# Pairing a minibinder with an exposed strand of aldose epimerase

An exposed β-strand poses a double chemical problem: its backbone needs hydrogen-bond partners, while the greasy and charged side chains around it need matching surfaces. Here the strand belongs to a Corynebacterium aldose epimerase, and the partner is a 63-residue minibinder.

Target sequence: MHGWATSLEWQHDGDTMRVSHDNFHLVFRTQLDDARSRFELTITNGASTPRPVQIALHPYWACDAATAELSGVDGSRFLDKTDGELKTVEGSLRFGKETDAVIAGATSAVLRDATRELTFTCTGTDHLVVWNPGPDVCREADDLGDDDWAHFVCVEPALLGEDRRGVTLLPGASANIALEVAVAALP

Starting design: MDNLLFLIIDIVEPEEDEKGKERRKFIFFEVDENGKLKLIAEIDDDEEKYFKIWKKRIKKYLN

Modelled complex:
Amino acid sequence: MHGWATSLEWQHDGDTMRVSHDNFHLVFRTQLDDARSRFELTITNGASTPRPVQIALHPYWACDAATAELSGVDGSRFLDKTDGELKTVEGSLRFGKETDAVIAGATSAVLRDATRELTFTCTGTDHLVVWNPGPDVCREADDLGDDDWAHFVCVEPALLGEDRRGVTLLPGASANIALEVAVAALP
Amino acid sequence: MDNLLFLIIDIVEPEEDEKGKERRKFIFFEVDENGKLKLIAEIDDDEEKYFKIWKKRIKKYLN
Repeated sequence: MHGWATSLEWQHDGDTMRVSHDNFHLVFRTQLDDARSRFELTITNGASTPRPVQIALHPYWACDAATAELSGVDGSRFLDKTDGELKTVEGSLRFGKETDAVIAGATSAVLRDATRELTFTCTGTDHLVVWNPGPDVCREADDLGDDDWAHFVCVEPALLGEDRRGVTLLPGASANIALEVAVAALP
Repeated sequence: MDNLLFLIIDIVEPEEDEKGKERRKFIFFEVDENGKLKLIAEIDDDEEKYFKIWKKRIKKYLN
């Protein structure tokens, strides 16, 4: 039986949250503001053996996904997880079918709909993952509204490591990723 | 920060042995009434529980 360590063991100290689980020590720092927010995650290997790890932030961004455009990633190579093929971004990404793109090397992007522009700046990451279920996934799911896809996009900074095999953390070593998001209203 | 519906931290331990099975941890957060992140759930290697909680979050915010 998986022992449920209380999910409320995170320690709060202002905008810093700390937890330890399975000899990983996590420090999560946030500064949330209407115009600019920052998210910073540090993971430390507290075990006595090397451990490969991948970490990502999966924020769900409210937007009009049917009209939205994700720009700033033109020319980047990506793994399209919907069909398993390696591709190149041509211009920008739009939504309206299942999108599951693991974009190599991208550390910034801009998500724009008719009313707002979100600018993402990533540090310590090596991939940017873009996800939206699209209408077909929503229609097939009993528990989702048919139009739920149209109200959000995930833009996910990730540290996946070389060949997406993880970053090996030696005992006592850490990895750090950060995301800064700037929000601008459009006229 | 009203553009953020919720946030998941995703931690993966890629497979190293002959079994071919990775370990995956998800930590769910939402924005509370004070504009701070609040921990909702922590899930270890339980895909069914992940999707149950995930669907609940989607329904809460997208109705």

The binder's first strand pairs with the target's backbone from Gln54 to Tyr60. Its second and third strands lie near target Trp10, His21 and Phe28, and its helix reaches target Leu144 and Phe152. All structures and outcomes here are model predictions rather than experimental results. Each step makes several swaps in the best design so far, so no effect can be assigned to one alone. Swapped residues belong to the binder, and the partners they contact belong to the target.

## The first strand and its flanks

The opening step is Asn3→Gly/Asp10→Ile/Trp54→Phe. The original side chains hydrogen-bond to target Arg116, His58 and Tyr60, respectively. Predicted binding strength seems lower than for the starting design. All of these side-chain bonds disappear, and the remaining nonpolar contact probably cannot compensate.

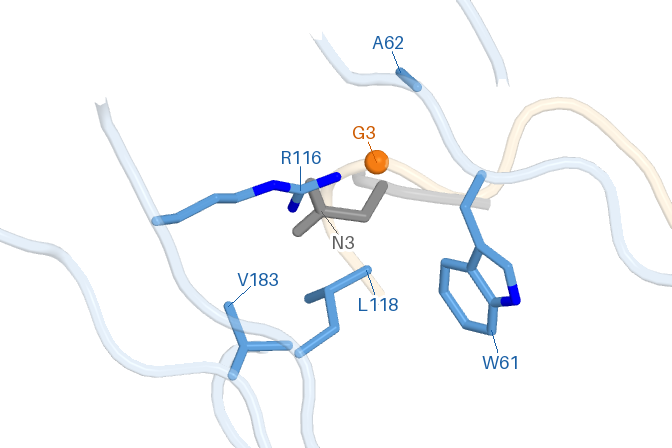
Asn3→Gly near target Ala62 and Arg116, with the old side chain gray, the new one orange and target residues blue. Throughout, dashed lines are the polar contacts of just the one model drawn; some don't hold up in repeat predictions, and the text doesn't count them.

In Asp2→Tyr/Ile9→Phe/Leu39→Thr, Asp2 grazes target Arg116, Ile9 rests against Phe28 and Leu41, and Leu39 against Trp10. The combination is likely a setback. Phe9 additionally reaches target Trp10 and Leu57, while Tyr2 and Thr39 make little contact. The ring may be too bulky, though the contacts do not establish this.

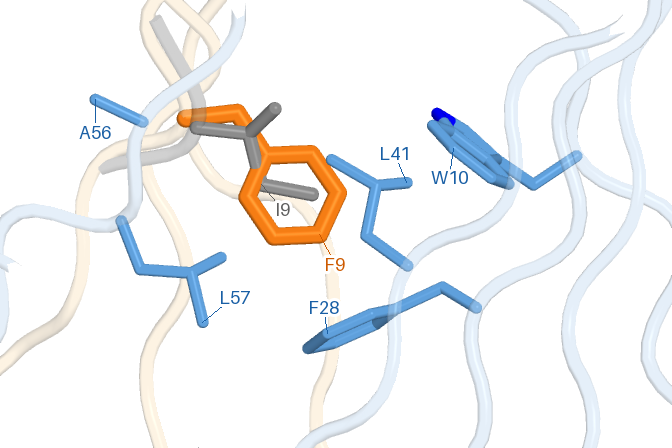
Ile9→Phe beside target Trp10, Phe28, Leu41 and Leu57.

Leu4→Met/Ile9→Trp/Ile11→Ala alters residues lying against target Phe39, Pro59 and Trp61 (Leu4), Phe28 and Leu41 (Ile9), and Leu26 and Ile55 (Ile11). The variant is predicted to bind far less strongly. The model cannot place it reliably; crowding by tryptophan and a cavity left by alanine are plausible causes.

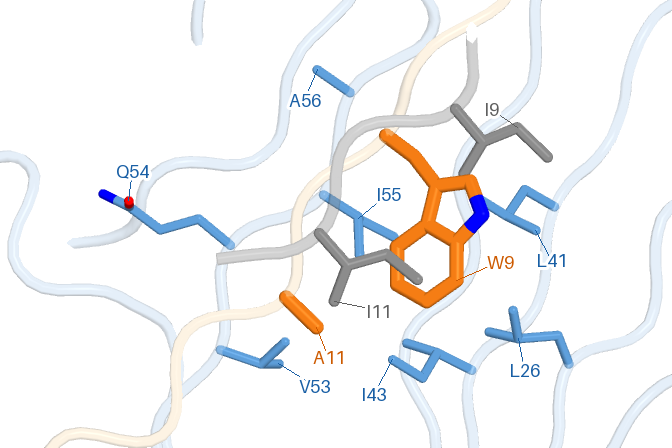
Ile9→Trp/Ile11→Ala laid onto the earlier design's pose, near target Leu26, Leu41 and Ile55.

Val12→Ile/Glu16→Ile/Leu62→Ile involves a backbone partner of target Gln54, a loop residue without lasting contact, and a helix residue touching Asp148, His151 and Phe152. In the model, this binder performs like the starting design, which is retained. Ile12 adds contact with Gln54, Ile16 stays free and Ile62 keeps the same partners, suggesting tolerant positions.

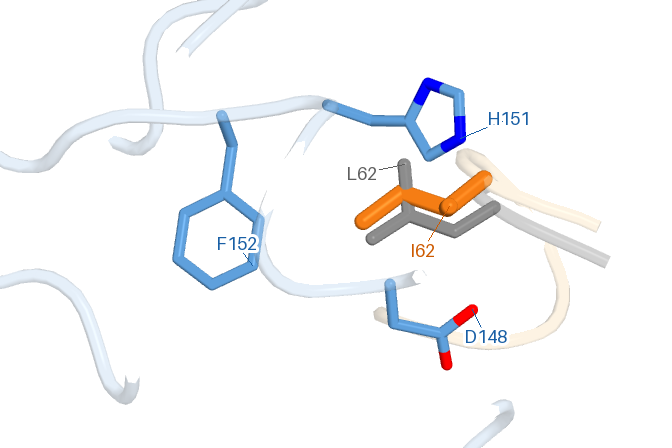
Leu62→Ile beside target Asp148, His151 and Phe152.

With Leu5→Lys/Leu7→Val/Lys25→Leu, the outgoing Leu5 touches target Tyr60 and Ala62, Leu7 sits among Phe28, Phe39, Leu57, His58 and Pro59, and Lys25 meets His21. Modelled engagement is weaker. Leu25 still meets His21, but Lys5 keeps only its backbone pairing and Val7 reaches only Pro59. Lost hydrophobic burial is the likely cost.

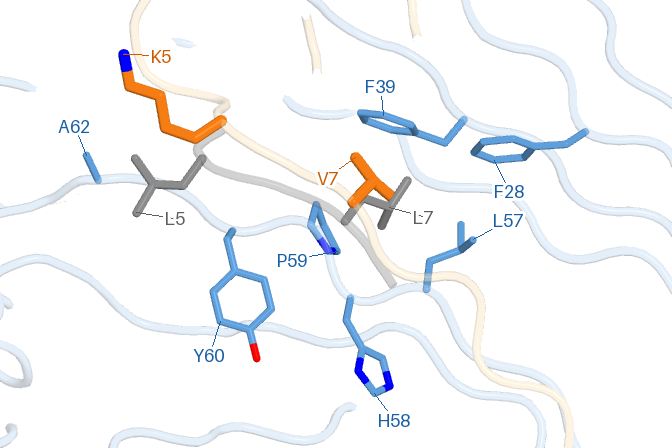
Leu7→Val/Leu5→Lys near target Phe28, Phe39, Pro59 and Tyr60.

Asn3→Ile/Phe6→Ser/Trp54→Met replaces the hydrogen-bond partner of target Arg116 and the aromatic residues against Tyr60. By the model's reckoning, this is a weaker binder. The pose moves, Met54 leaves Tyr60 for His58, and Ile3 gains contact with Trp61 and Val183 but cannot hydrogen-bond to Arg116. Losing polar bonds and aromatic surface together probably outweighs that gain.

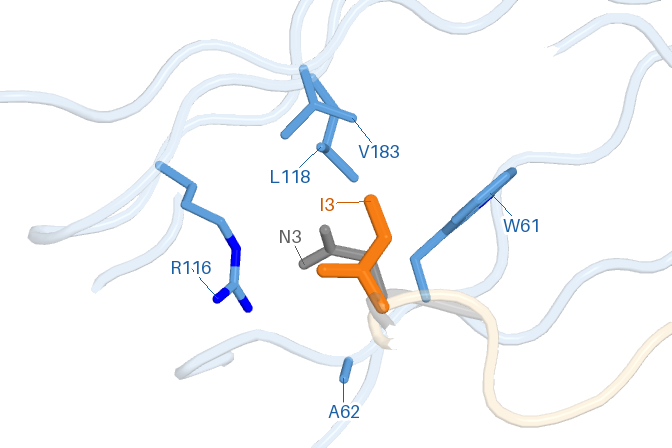
Asn3→Ile among target Trp61, Arg116, Leu118 and Val183.

## The ends of the strand and the helix

Val12→Gln/Glu16→Leu/Leu62→Tyr revisits the backbone partner of target Gln54, the free loop position and the helix contact with Asp148, His151 and Phe152. Predicted binding strength seems level with the starting design, which stays in place. Gln12 adds a hydrogen bond to Gln54, Leu16 remains free, and Tyr62 bonds to the His151 backbone while leaving its other partners. Gains and losses may cancel.

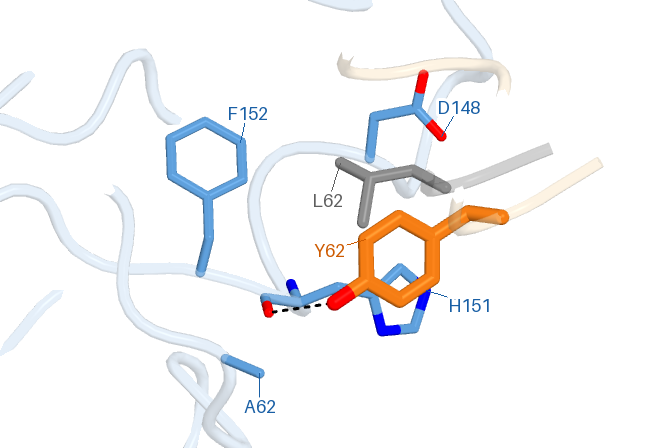
Leu62→Tyr near target Asp148, His151 and Phe152.

Before Asn3→Asp/Asp10→Glu/Pro14→Met, Asn3 hydrogen-bonds to target Arg116, Asp10 to His58, and Pro14 touches Pro52, Val53 and Arg165. This set is likely an improvement and becomes the best design so far. Asp3 forms a salt bridge with Arg116, and Glu10 keeps the His58 bond. Met14, which has the backbone NH that proline lacks, pairs with Pro52. Charge matching and longer strand pairing could both contribute.

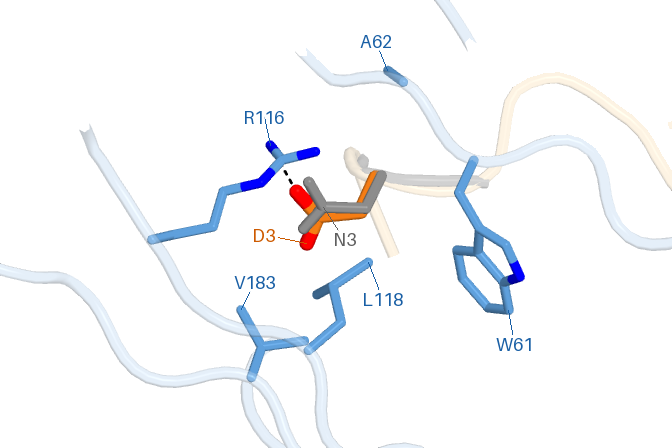
Asn3→Asp beside target Trp61, Arg116, Leu118 and Val183.

Lys36→Asp/Ile58→Lys/Leu62→Phe changes a salt bridge to target Asp15 and helix residues that share Asp148 and Phe152 as partners. The variant is expected to bind less strongly than the best design so far. The bridge breaks, the pose moves and Phe62 reaches target Tyr60. Lys58 brings a charge against Trp131 and Leu144, a greasy setting that probably suits it poorly.

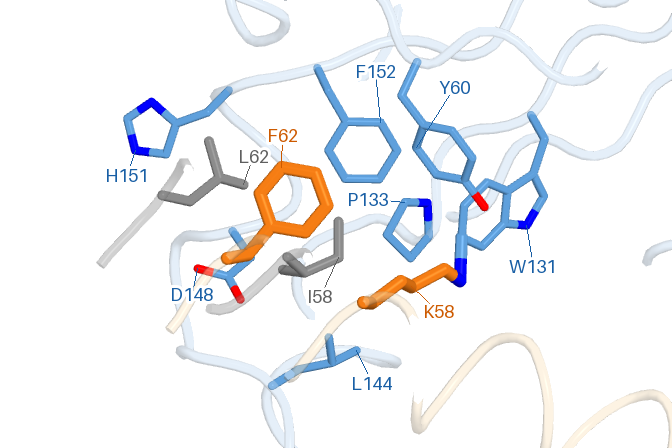
Ile58→Lys/Leu62→Phe near target Tyr60, Trp131, Leu144 and Phe152.

## The hydrophobic face

In Leu7→Arg/Ile27→Val/Lys49→Arg, Leu7 starts against target Phe28, Phe39, His58 and Pro59, Ile27 against Trp10, and Lys49 without a steady partner. The binder is predicted to underperform by a wide margin. In an altered pose, Arg7 retains only Phe39, Val27 leaves Trp10 and Arg49 stays free. Introducing charge into this hydrophobic patch is the likeliest problem.

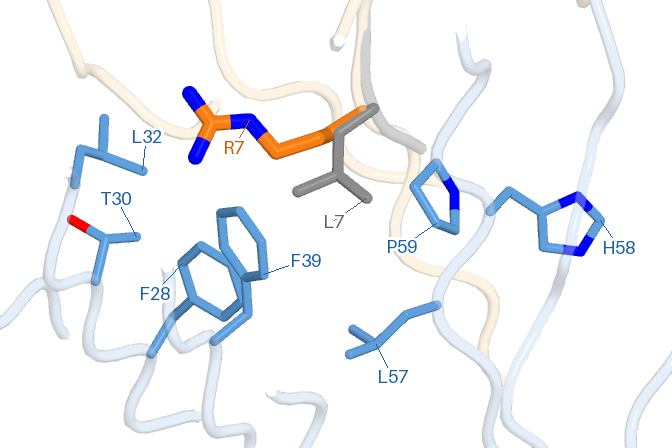
Leu7→Arg near target Phe28, Phe39, His58 and Pro59.

Phe6→Ala/Ile11→Val/Phe29→Ser shrinks side chains that touch target Tyr60 (Phe6), Leu26 and Ile55 (Ile11), and Met17 and Phe28 (Phe29). Modelled engagement is much weaker. The binder repositions; Ala6 and Val11 keep their partners, but Ser29 trades its own for Trp10. Smaller side chains presumably bury less surface and may loosen the binder's fold.

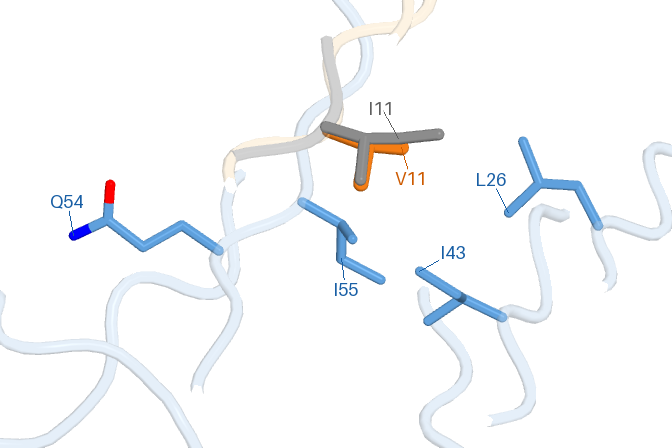
Ile11→Val beside target Leu26, Ile43 and Ile55.

## The polar contacts

Asp3→Asn/Glu10→Asp/Lys36→Asn restores two starting residues and alters the partners of target Arg116, His58 and Asp15. By the model's reckoning, the variant is weaker than the best design so far. Asn3 offers Arg116 a neutral hydrogen bond, Asp10 misses His58 in this structure, and Asn36 leaves Asp15. With Met14 still present, the result suggests that these polar contacts matter collectively.

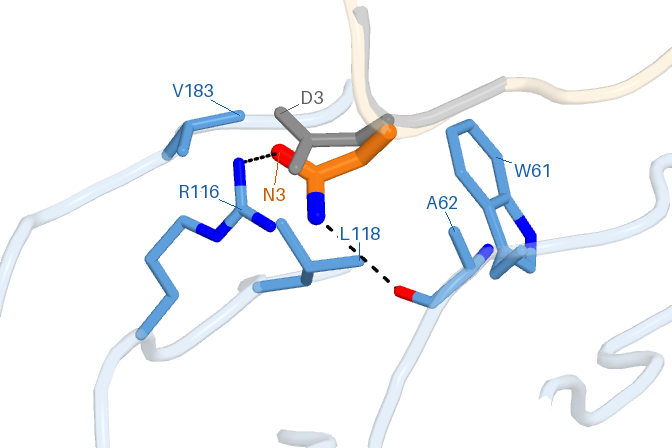
Asp3→Asn near target Ala62, Arg116 and Leu118.

For Glu13→Gly/Lys36→Glu/Glu42→Val, the outgoing residues form salt bridges with target Arg51 (Glu13) and Asp15 (Lys36), and a hydrogen bond with Trp10 (Glu42). Predicted binding strength seems lower. These bonds vanish as the pose moves, and Val42 settles against target His21. Glycine may also make the paired strand too flexible.

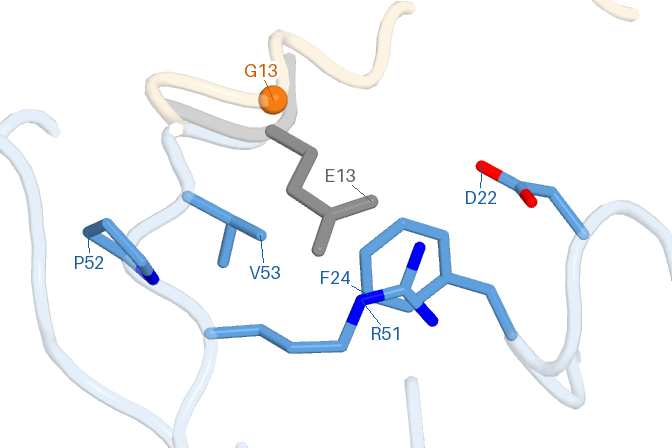
Glu13→Gly near target Asp22, Phe24 and Arg51.

Glu10→Gln/Val12→Arg/Ile27→Leu concerns contacts with target His58, Gln54 and Trp10, respectively. It is likely a large setback. Arg12 gains a hydrogen bond to Gln54, but Gln10 loses His58 and Leu27 loses Trp10. Histidine may favor an acidic partner, although the contacts do not explain so steep a drop.

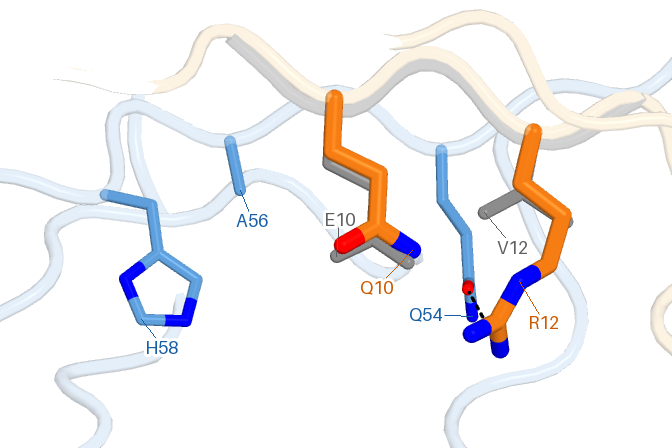
Glu10→Gln/Val12→Arg beside target Gln54, Ala56 and His58.

## The leucine cluster

Leu4→Ala/Leu5→Thr/Leu7→Ala trims the leucines that together cover target Phe28, Phe39 and the stretch from His58 to Ala62. The variant is predicted to bind far less strongly. Ala4 retains only Trp61, Thr5 only its backbone pairing, and Ala7 moves to Tyr60. Binder Phe6 abandons its pairing with Tyr60 and takes over Phe28 and Phe39, suggesting that the leucines hold the strand in register.

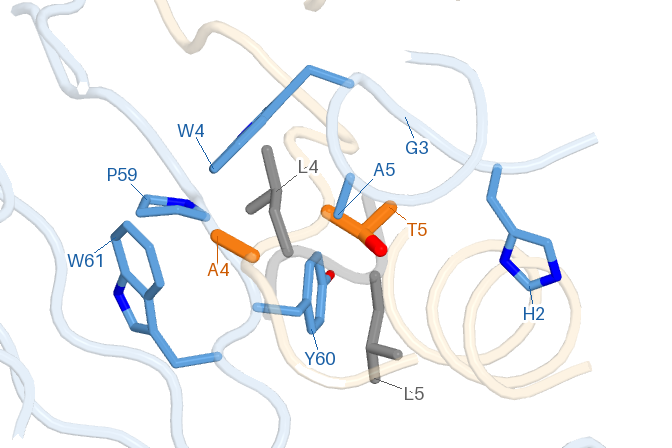
Leu5→Thr/Leu4→Ala near target Pro59, Tyr60 and Trp61.

Leu4→Trp/Leu5→Phe/Phe29→Ile enlarges the residues around target Pro59, Tyr60 and Trp61 and reduces the one against Met17 and Phe28. The modelled binder underperforms severely. Its pose changes: Phe5 reaches target Phe152, but Trp4 loses Pro59 and Ile29 moves to Trp10. Shape appears to count as well as hydrophobicity.

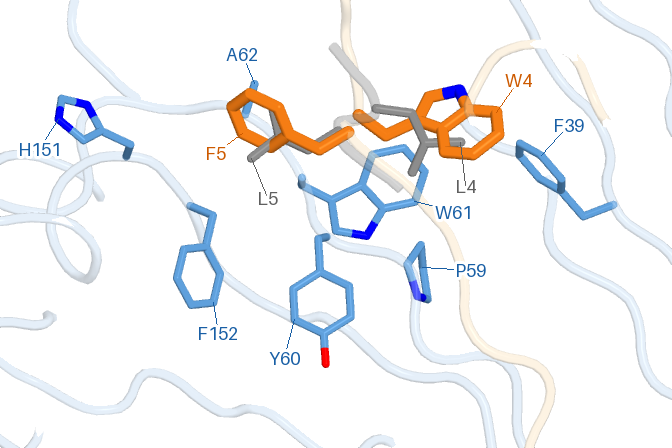
Leu5→Phe/Leu4→Trp near target Phe39, Tyr60, Trp61 and Phe152.

## The outer strands and their neighbors

In Glu10→Asp/Glu42→Lys/Asp44→Arg, Glu10 hydrogen-bonds to target His58, Glu42 to Trp10, and Asp44 skims His21. Predicted engagement is weaker than for the best design so far. In a displaced pose, Lys42 bonds to target His21 and Asp22, while Arg44 has no lasting partner. Asp10 loses its His58 hydrogen bond and lies near the like-charged Glu156, which may offset those gains.

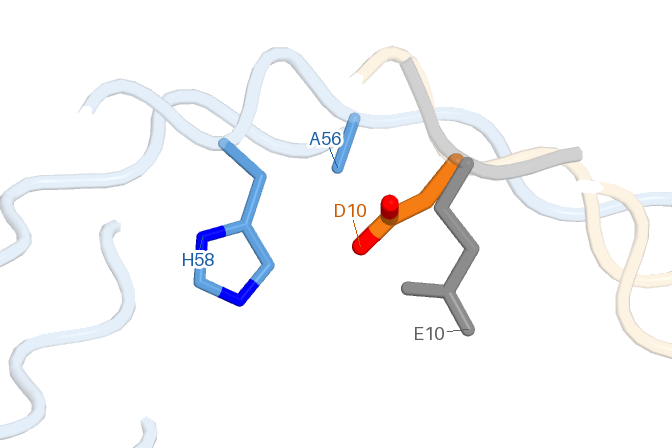
Glu10→Asp beside target Ala56 and His58.

Lys25→Tyr/Leu39→Lys/Ile58→Met starts from light contact with target Leu8 and His21 (Lys25), contact with Trp10 (Leu39), and contact with Leu144, Asp148 and Phe152 (Ile58). By the model's reckoning, this is a stronger binder, and it is carried forward. Tyr25 rests on His21 and Met58 fits against Tyr60, Leu144 and Phe152, both plausible gains. Lys39 makes little contact, so leucine there appears dispensable.

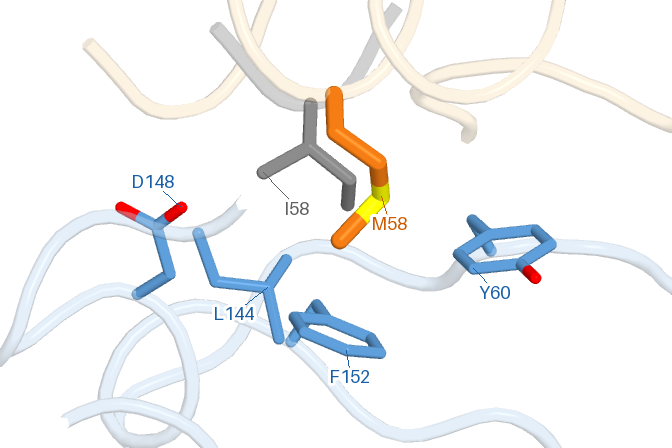
Ile58→Met among target Tyr60, Leu144, Asp148 and Phe152.

## What the target asks of a binder

The best design overall carries Asn3→Asp/Asp10→Glu/Pro14→Met and Lys25→Tyr/Leu39→Lys/Ile58→Met. Its interface is confidently modelled, and it is predicted to bind more strongly than the starting design.

Final design: MDDLLFLIIEIVEMEEDEKGKERRYFIFFEVDENGKLKKIAEIDDDEEKYFKIWKKRMKKYLN

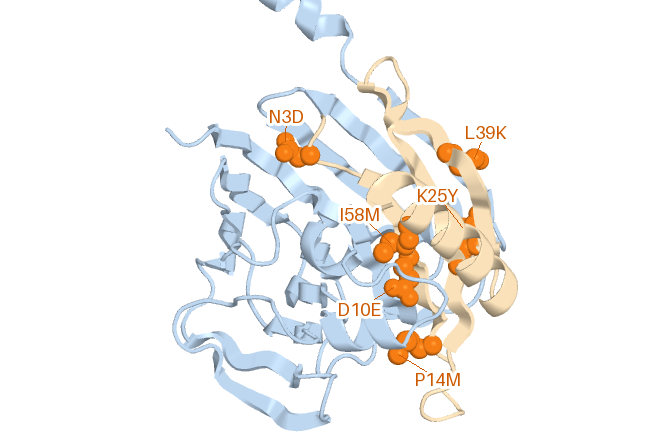
The whole final complex, with the target pale blue, the binder pale orange and side chains that differ from the start shown as orange spheres.

The predictions favor a binder strand paired along the target's backbone from Pro52 to Ala62, with a backbone NH available at position 14. Its hydrophobic contacts are best served by leucine at binder positions 4, 5 and 7 and isoleucine at 9 and 11. Aromatic side chains suit positions 6 and 54 beside target Tyr60, 29 against Phe28, and 25 against His21, while methionine at 58 suits the patch around Leu144 and Phe152.

Acidic residues are favored at binder positions 3, 10 and 13, facing target Arg116, His58 and Arg51. Every replacement of binder Lys36 comes with weaker predicted binding, though its salt bridge is absent from the final model. Binder positions 12, 16 and 62 appear more forgiving.

Because the swaps come in groups, each preference remains an inference. Taken together, the predictions argue against charge at binder positions 7 and 58, large rings at 4, 5 and 9, shrinking the hydrophobic side chains, and removing the acids that meet the target's arginines and His58.